# An antibody interface with a Bacteroidales immunity protein 30 domain

The target was an immunity protein 30 domain-containing protein from Bacteroidales. Its site combined helices bearing acidic and aromatic side chains with neighbouring loops, and the binder was an antibody Fv. Every structure and binding effect described here was computed rather than measured.

Target sequence: MNTNEIISKINNANLQSQEDLQKVESDLIIQDNTLIEPLFKLLERFPFFNFGNPGNIVRYLERFANEVYVPLLYDSVRREPTEYNVWMVNRYLNTLDNTEKAEGIMILEEALQKDIDEGVKEWINDFLEEQKDE

Starting design: VH: QVQLVQSGAEVKKPGSSVKVSCKASGGTLTYFVISWVRQAPGQGLEWMGGIYPLTGTTNYAQKFQGRVTITADESTSTAYMELSSLRSEDTAVYYCARSRPFGYGGLNEFYVWGQGTLVTVSS VL: AIRMTQSPSSVSASVGDRVTITCRASQGIDYQLAWYQQKPGRAPKLLISTTDYLKSGVPSRFSGGGSGRGFTLTISSLQLEDFATYYCQQELSSPLTFGQGTKVEIK

Computed backbone of the complex, before any changes:
């Protein structure tokens, strides 16, 4: 299956079960930058689906170099804050020195100001408090 | 950061019940799973069960099924664990712990713990 | 239920030593494993989630590894504050289960 076919499959996926997720995950063999945004949009379309902890989608995304991954992660949070993408921001922040965290903290603070799921807001507040305790 | 503050130590007689409270300060319980984990003196950690207040869903370890009841009061941000028909083997420190469930009930690590409540069952 | 087996049950080591603790699951748990540190009289403290992800504020001398059924916690250079009991925990399925613990003692 070529990259364009994989992208189309991701974009058209309707996740009703873990089996549906496994079908998408089975195509994530080769590290390909063009899959990053479709996969973030998959997380955004199914904000309450259990992708695992961390799960193969998150693990695939986090393997990309940060100069590629992080801008697209921040774009994802700007589009639609979800349990997974705000949590992925917090995971990234934990890898940074405190002097490097300003942008990621700002992304979470901006997300908090949006009209979004109350549970996601509570997670963002939780993460922001964790970052203060460092 | 949210803190989990538990009720004080208790001394109980065999056959009685104990109810331990776990209050969240600096946050709410609604969107997080609260679990109860116990530790007998000199022993390891044992998960007893948990509650997800958003859905009202409870899970109990089979060993405690029928003796343990876990509840939450969202208005006071307090979870409770009640253990009945106490025996000397129930002497332990009882911890509450919080996790972030992905979706409506995923299982995850315990990233915040209460200070523990010693329950002593004297024969 | 998924059984978690730690080895060794205890280890005696000196400051500066490398310490490795092993945790095995009775079935595959992918990467869904956490490590906790517990000091006497205190609640457990999360060190590592998802096999190898350090919680904020955990010193970089701690690392995790493995997948499937076999996992490790490594302390690259043991410090005085690291003597404690360490527990692994599977986070795949209910009931959540812990390893029996590994006590790290200063020699």
């Amino acid at each position: 299956m070529n990259t364009n076919e994989i992208i189309s499959k991701i974009n058209n996926a309707n996740l009703q079960s873990q089996e549906d997720l496994q079908k998408v995950e089975s195509d994530l063999i080769i590290q390909d930058n063009t899959l990053i945004e479709p996969l973030f949009k998959l997380l955004e379309r199914f904000p309450f689906f259990n992708f695992g902890n961390p799960g193969n989608i998150v693990r695939y995304l986090e393997r990309f170099a940060n100069e590629v991954y992080v801008p697209l992660l921040y774009d994802s949070v700007r589009r639609e804050p979800t349990e997974y993408n705000v949590w992925m921001v917090n995971r990234y922040l934990n890898t940074l020195d405190n002097t490097e965290k300003a942008e990621g903290i700002m992304i979470l603070e901006e997300a908090l100001q949006k009209d979004i799921d109350e549970g996601v807001k509570e997670w963002i507040n939780d993460f922001l408090e964790e970052q203060k305790d460092e | 950061q949210v803190q989990l503050v538990q009720s004080g130590a208790e001394v109980k007689k065999p056959g009685s019940s104990v109810k331990v409270s776990c209050k969240a300060s600096g946050g709410t319980l609604t969107y997080f799973v609260i679990s109860w984990v116990r530790q007998a003196p000199g022993q390891g950690l044992e998960w007893m069960g948990g509650i997800y207040p958003l859905t009202g869903t409870t899970n109990y370890a089979q060993k405690f099924q029928g003796r343990v009841t876990i509840t939450a009061d969202e208005s006071t941000s307090t979870a409770y664990m009640e253990l009945s028909s106490l025996r000397s083997e129930d002497t332990a420190v009882y911890y509450c712990a919080r996790s972030r469930p992905f979706g409506y009930g995923g299982l995850n690590e315990f990233y915040v713990w209460g200070q523990g409540t010693l329950v002593t069952v004297s024969s | 239920a998924i059984r978690m087996t730690q080895s060794p049950s205890s280890v005696s080591a000196s400051v500066g030593d490398r310490v490795t603790i092993t945790c095995r699951a009775s079935q595959g748990i992918d990467y869904q494993l956490a490590w906790y540190q517990q000091k006497p009289g205190r609640a457990p403290k999360l060190l590592i989630s998802t096999t190898d992800y350090l919680k904020s504020g955990v010193p970089s001398r701690f690392s995790g590894g493995g997948s499937g059924r076999g996992f490790t916690l490594t302390i690259s250079s043991l410090q005085l504050e690291d003597f404690a009991t360490y527990y692994c925990q599977q986070e795949l399925s209910s009931p959540l289960t812990f390893g029996q613990g590994t006590k790290v003692e200063i020699k």

Binder residues are labelled heavy or light and numbered sequentially along each chain.

## The acidic helix and its surroundings

The first trial combined heavy Arg98→Tyr/light Tyr31→Glu. The arginine had formed a salt bridge with target Asp126, and the tyrosine had rested against target Arg59. With these edits, predicted affinity fell sharply. The binder could no longer be placed reliably, so loss of the salt bridge was only a possible cause.

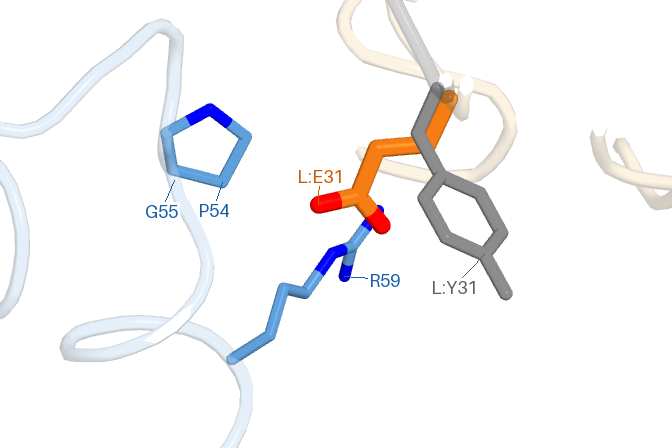
Light Tyr31→Glu near target Pro54, Gly55 and Arg59, with the old side chain gray, the new one orange and target residues blue. The close-ups each come from a single predicted structure, whose polar contacts are dashed; the discussion ignores those that don't recur across predictions.

Heavy Phe32→Pro/light Glu91→Ser replaced a ring lying against target Glu122 and Trp123 and a hydrogen-bond partner of target Asn53. Relative to the starting design, modelled binding deteriorated. Proline only grazed Trp123, as serine did Asn53, and backbone hydrogen bonds to target Trp123 and Glu83 disappeared. The smaller side chains may have left the loops poorly supported.

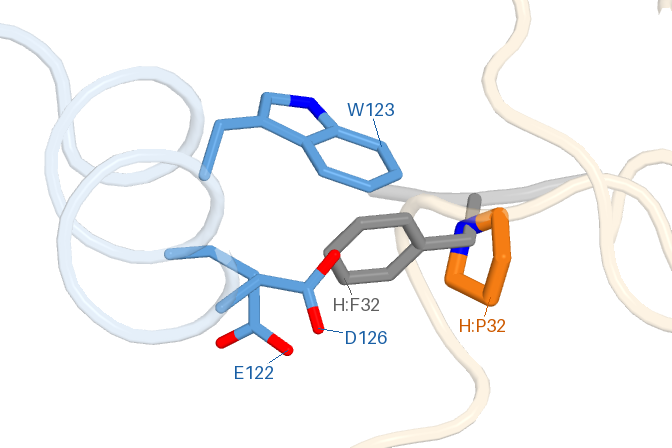
Heavy Phe32→Pro beside target Glu122, Trp123 and Asp126.

Next came heavy Arg100→Leu/light Ser56→Tyr. The arginine had lain across target Trp123 and Phe127 while pairing with Asp126 and Glu130; the serine had hydrogen-bonded to target Glu134. The computed verdict was much weaker binding. Leucine touched target Trp87, Trp123 and Phe127, and tyrosine reached target Asn94, Asn98 and Lys101. These contacts probably could not replace the lost salt bridges.

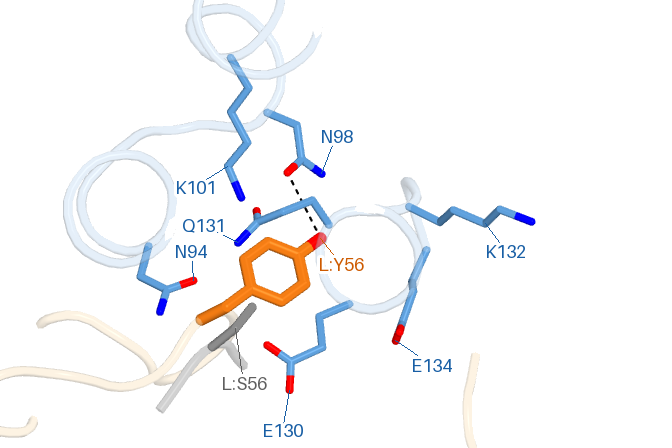
Light Ser56→Tyr among target Asn94, Asn98, Lys101 and Glu134.

## The heavy-chain loops and the aromatic patch

Heavy Tyr31→Asn/heavy Tyr104→Phe altered one tyrosine covering target Glu118, Gly119 and Glu122 and another touching target Phe48. With this pair, predicted affinity dropped far below that of the starting design. Asparagine engaged only Glu122, while phenylalanine shifted onto target Asn53, Tyr84, Trp87 and Trp123. Reduced helix coverage or competition with heavy Phe102 for that patch could have been responsible.

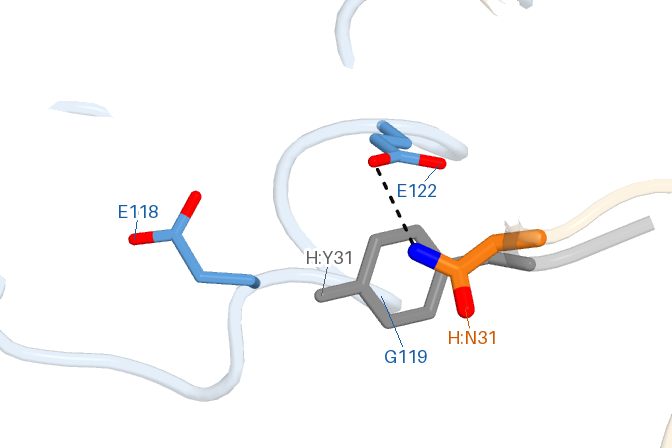
Heavy Tyr31→Asn beside target Glu118, Gly119 and Glu122.

Heavy Tyr104→Arg changed only the residue against target Phe48. Relative to the starting design, modelled binding improved, making this the best design so far. Arginine kept the Phe48 contact and added a salt bridge to target Asp117. That pairing apparently outweighed the loss of contact between heavy Asn108 and target Asn53.

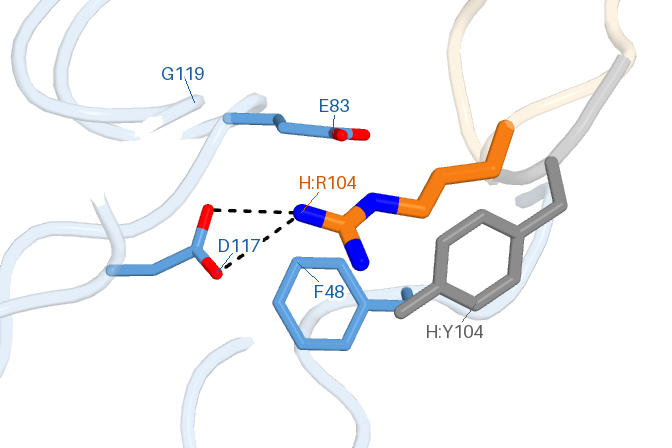
Heavy Tyr104→Arg with target Phe48, Glu83, Asp117 and Gly119.

Heavy Thr28→His/heavy Pro101→Lys changed residues in marginal contact with the target, the first at Glu122 and the second at Glu83 and Trp123. Binding was predicted to worsen greatly. The replacements made equally faint contacts, and heavy Glu109 lost its hydrogen bond to target Asn53. The contacts explained little, although proline may have held the loop in shape.

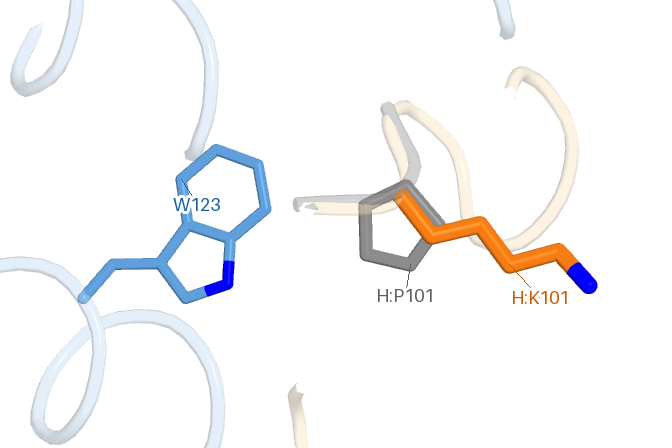
Heavy Pro101→Lys near target Trp123.

In heavy Phe32→Tyr/heavy Arg104→Phe, the original ring had touched target Glu122, Trp123 and Asp126, and the arginine target Phe48 and Asp117. With these edits, computed affinity fell steeply. Tyrosine hydrogen-bonded to Glu122, but the new phenylalanine found no lasting partner. Losing the arginine's contacts seemed the likelier cause.

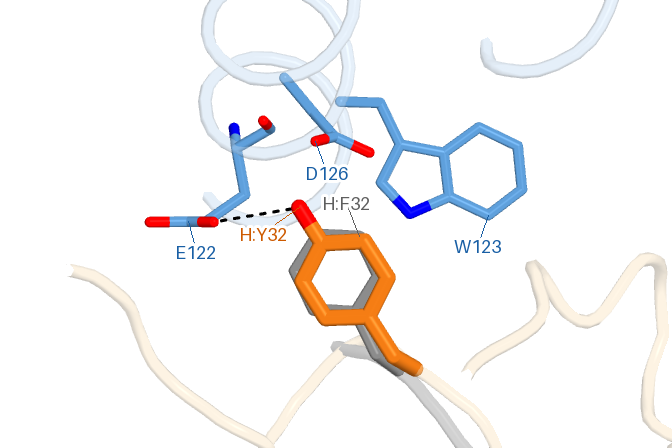
Heavy Phe32→Tyr beside target Glu122, Trp123 and Asp126.

Heavy Arg100→Val/light Tyr31→Phe revisited the arginine spanning target Trp123, Asp126, Phe127 and Glu130, and the tyrosine on target Arg59. Relative to the best design so far, predicted binding deteriorated severely. Valine still met both aromatic residues, and phenylalanine stayed on Arg59. As with leucine, the salt bridges vanished, suggesting that nonpolar contact alone was insufficient at heavy position 100.

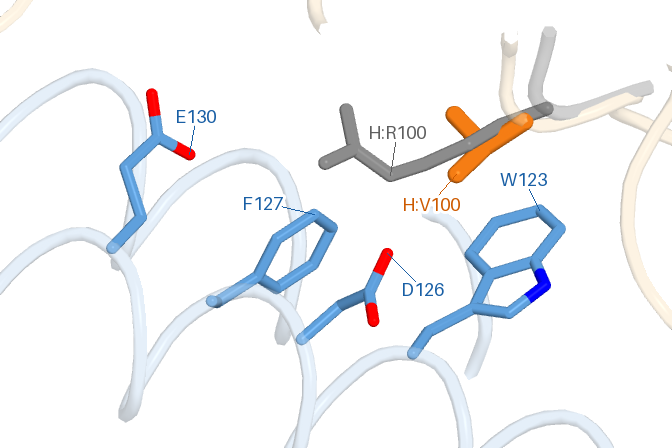
Heavy Arg100→Val with target Trp123, Asp126, Phe127 and Glu130.

## The margins of the site

Heavy Tyr111→Arg/light Leu54→Tyr replaced a tyrosine hydrogen-bonded to target Asp126 and a leucine that brushed target Asn94. The modelled verdict was weaker binding. Arginine paired with target Glu130, while the new tyrosine scarcely reached Asn94. Heavy Phe102, heavy Glu109 and light Thr50 lost contact with target Asn53, so a wider rearrangement may have outweighed the new salt bridge.

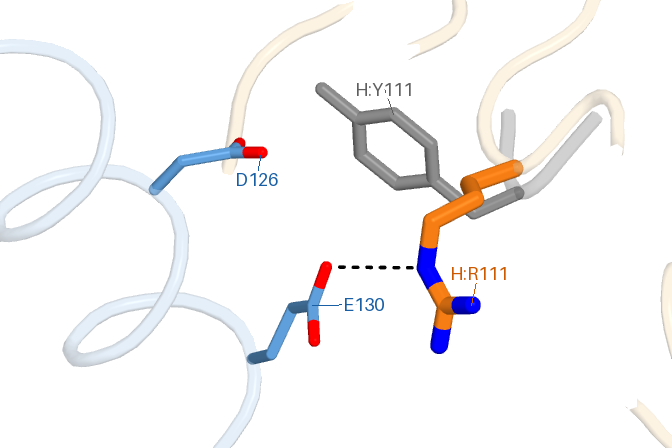
Heavy Tyr111→Arg near target Asp126 and Glu130.

Heavy Gly106→Leu added a side chain where glycine had skimmed target Asn50. With this edit, predicted affinity fell. Leucine settled against Asn50 and no other contact was lost, so the contacts did not explain the decline. The loop may have needed a backbone conformation that glycine adopts more readily.

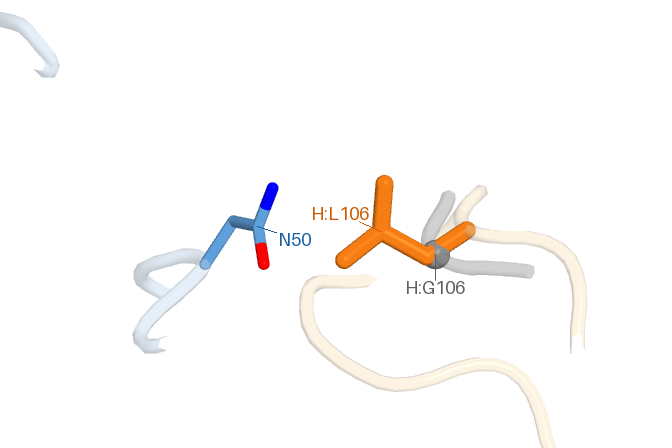
Heavy Gly106→Leu beside target Asn50.

## Heavy and light contacts around target Trp123 and Asn53

Heavy Phe32→Tyr/light Glu91→Phe changed the ring against target Glu122, Trp123 and Asp126 and the glutamate hydrogen-bonded to target Asn53. Relative to the best design so far, computed binding improved, and both edits were carried forward alongside heavy Arg104. Tyrosine hydrogen-bonded to the side chain and backbone of Glu122. Phenylalanine lay against Asn53, which gained heavy Asn108 as a hydrogen-bond partner and lost heavy Glu109. Either the added polar contacts or closer packing around Asn53 could have helped.

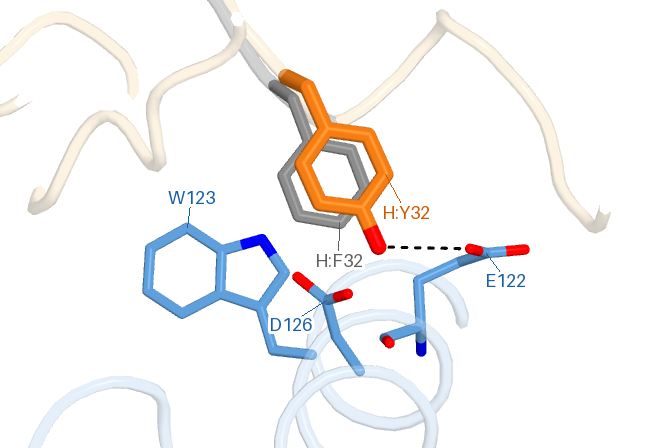
Heavy Phe32→Tyr with target Glu122, Trp123 and Asp126.

The next trial introduced heavy Phe102→Leu/light Tyr53→Leu. The phenylalanine had sat among target Asn53, Glu83, Tyr84, Trp87 and Trp123; the tyrosine had touched target Arg91 and hydrogen-bonded to Glu62. Binding was predicted to strengthen, and both edits were kept. The leucines preserved the packing partners, although the Glu62 bond was lost. Heavy Pro101 closed onto Trp123 and light Ser56 bonded to target Lys101, suggesting that reduced bulk let the interface settle more closely.

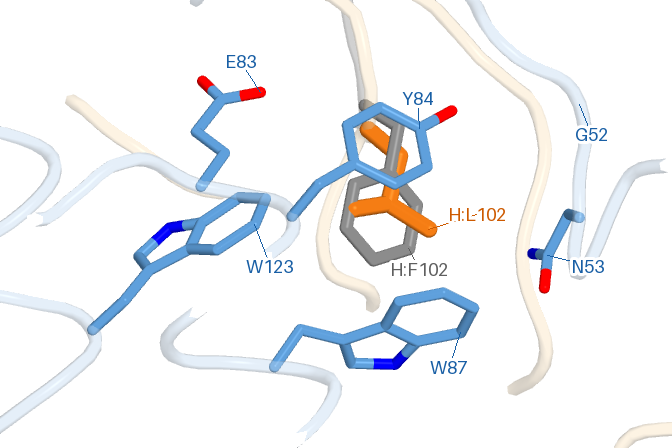
Heavy Phe102→Leu among target Asn53, Glu83, Tyr84, Trp87 and Trp123.

Heavy Tyr32→Phe/light Phe91→Val removed the hydroxyl bonded to target Glu122 and the ring on target Asn53. With these edits, modelled affinity stayed about where it was, and neither was adopted. Phenylalanine rested against target Glu122, Trp123 and Asp126, while valine hardly reached Asn53. Neither the hydroxyl nor the light-chain ring therefore appeared essential.

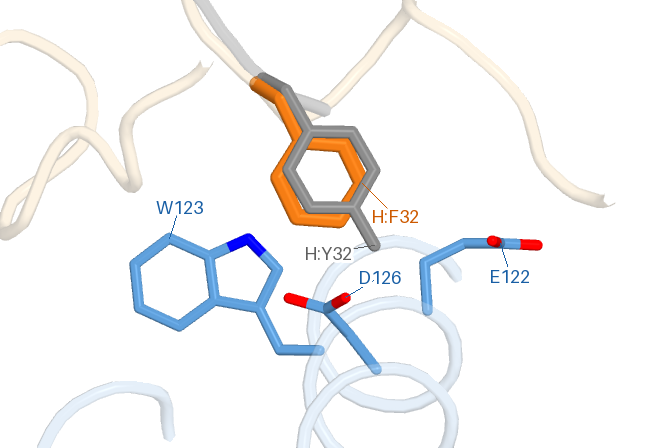
Heavy Tyr32→Phe beside target Glu122, Trp123 and Asp126.

Heavy Tyr32→Phe/heavy Tyr111→Thr replaced tyrosines hydrogen-bonded to target Glu122 and Asp126, respectively. Relative to the best design so far, predicted binding was essentially unchanged, and the edits were not retained. Phenylalanine again covered the helix, while threonine left Asp126 and only brushed target Glu130. The bond to Asp126 seemed dispensable, perhaps because heavy Arg98 and Arg100 still engaged that residue.

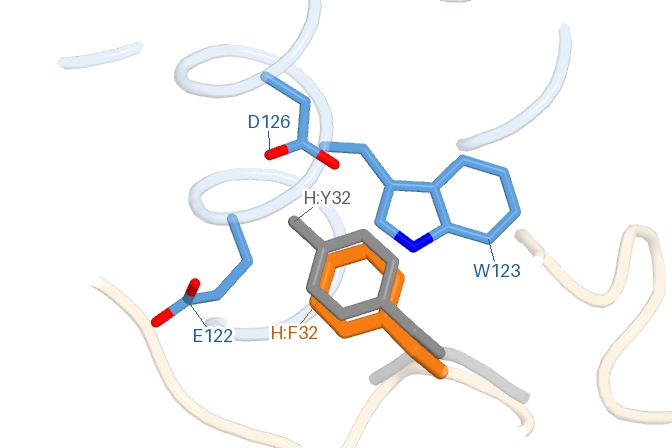
Heavy Tyr32→Phe with target Glu122, Trp123 and Asp126.

## The whole interface

The best design overall carried heavy Phe32→Tyr/Phe102→Leu/Tyr104→Arg and light Tyr53→Leu/Glu91→Phe. It was predicted to bind far better than the starting design, with a confidently modelled interface.

Final design: VH: QVQLVQSGAEVKKPGSSVKVSCKASGGTLTYYVISWVRQAPGQGLEWMGGIYPLTGTTNYAQKFQGRVTITADESTSTAYMELSSLRSEDTAVYYCARSRPLGRGGLNEFYVWGQGTLVTVSS VL: AIRMTQSPSSVSASVGDRVTITCRASQGIDYQLAWYQQKPGRAPKLLISTTDLLKSGVPSRFSGGGSGRGFTLTISSLQLEDFATYYCQQFLSSPLTFGQGTKVEIK

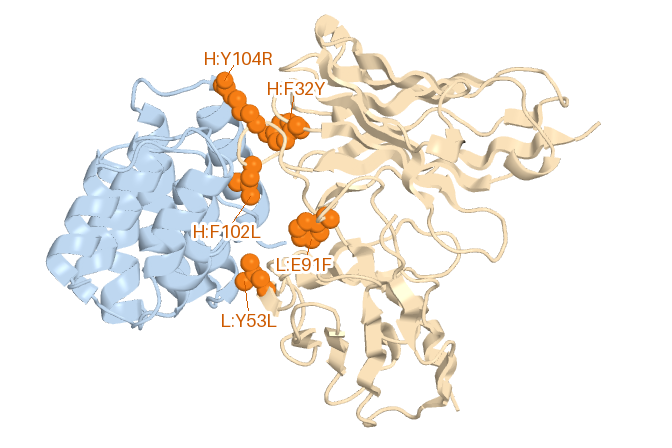
The final complex, with the target pale blue, the binder pale orange and side chains that differ from the start shown as orange spheres.

The predictions favored arginines facing the target's acidic residues: heavy Arg98 at Asp126, heavy Arg100 at Asp126 and Glu130, and heavy Arg104 at Asp117. The latter two also lay against aromatic rings. Only the benefit of Arg104 was isolated; support for the others came from paired edits.

Around these charges, the favored designs had tyrosine at heavy position 31, either phenylalanine or tyrosine at heavy 32, and leucines at heavy 102 and light 53, against the target's aromatic patch and Arg91, respectively. A nonpolar residue appeared to suit light 91, near target Asn53, and heavy 111 tolerated threonine.

The predictions argued against replacing those arginines with uncharged residues or heavy Gly106 with leucine. Less certainly, they disfavored proline at heavy 32, lysine in place of heavy Pro101, and arginine at heavy 111. Positive charge appeared most useful where it reached a target carboxylate while preserving contact with the aromatic surface.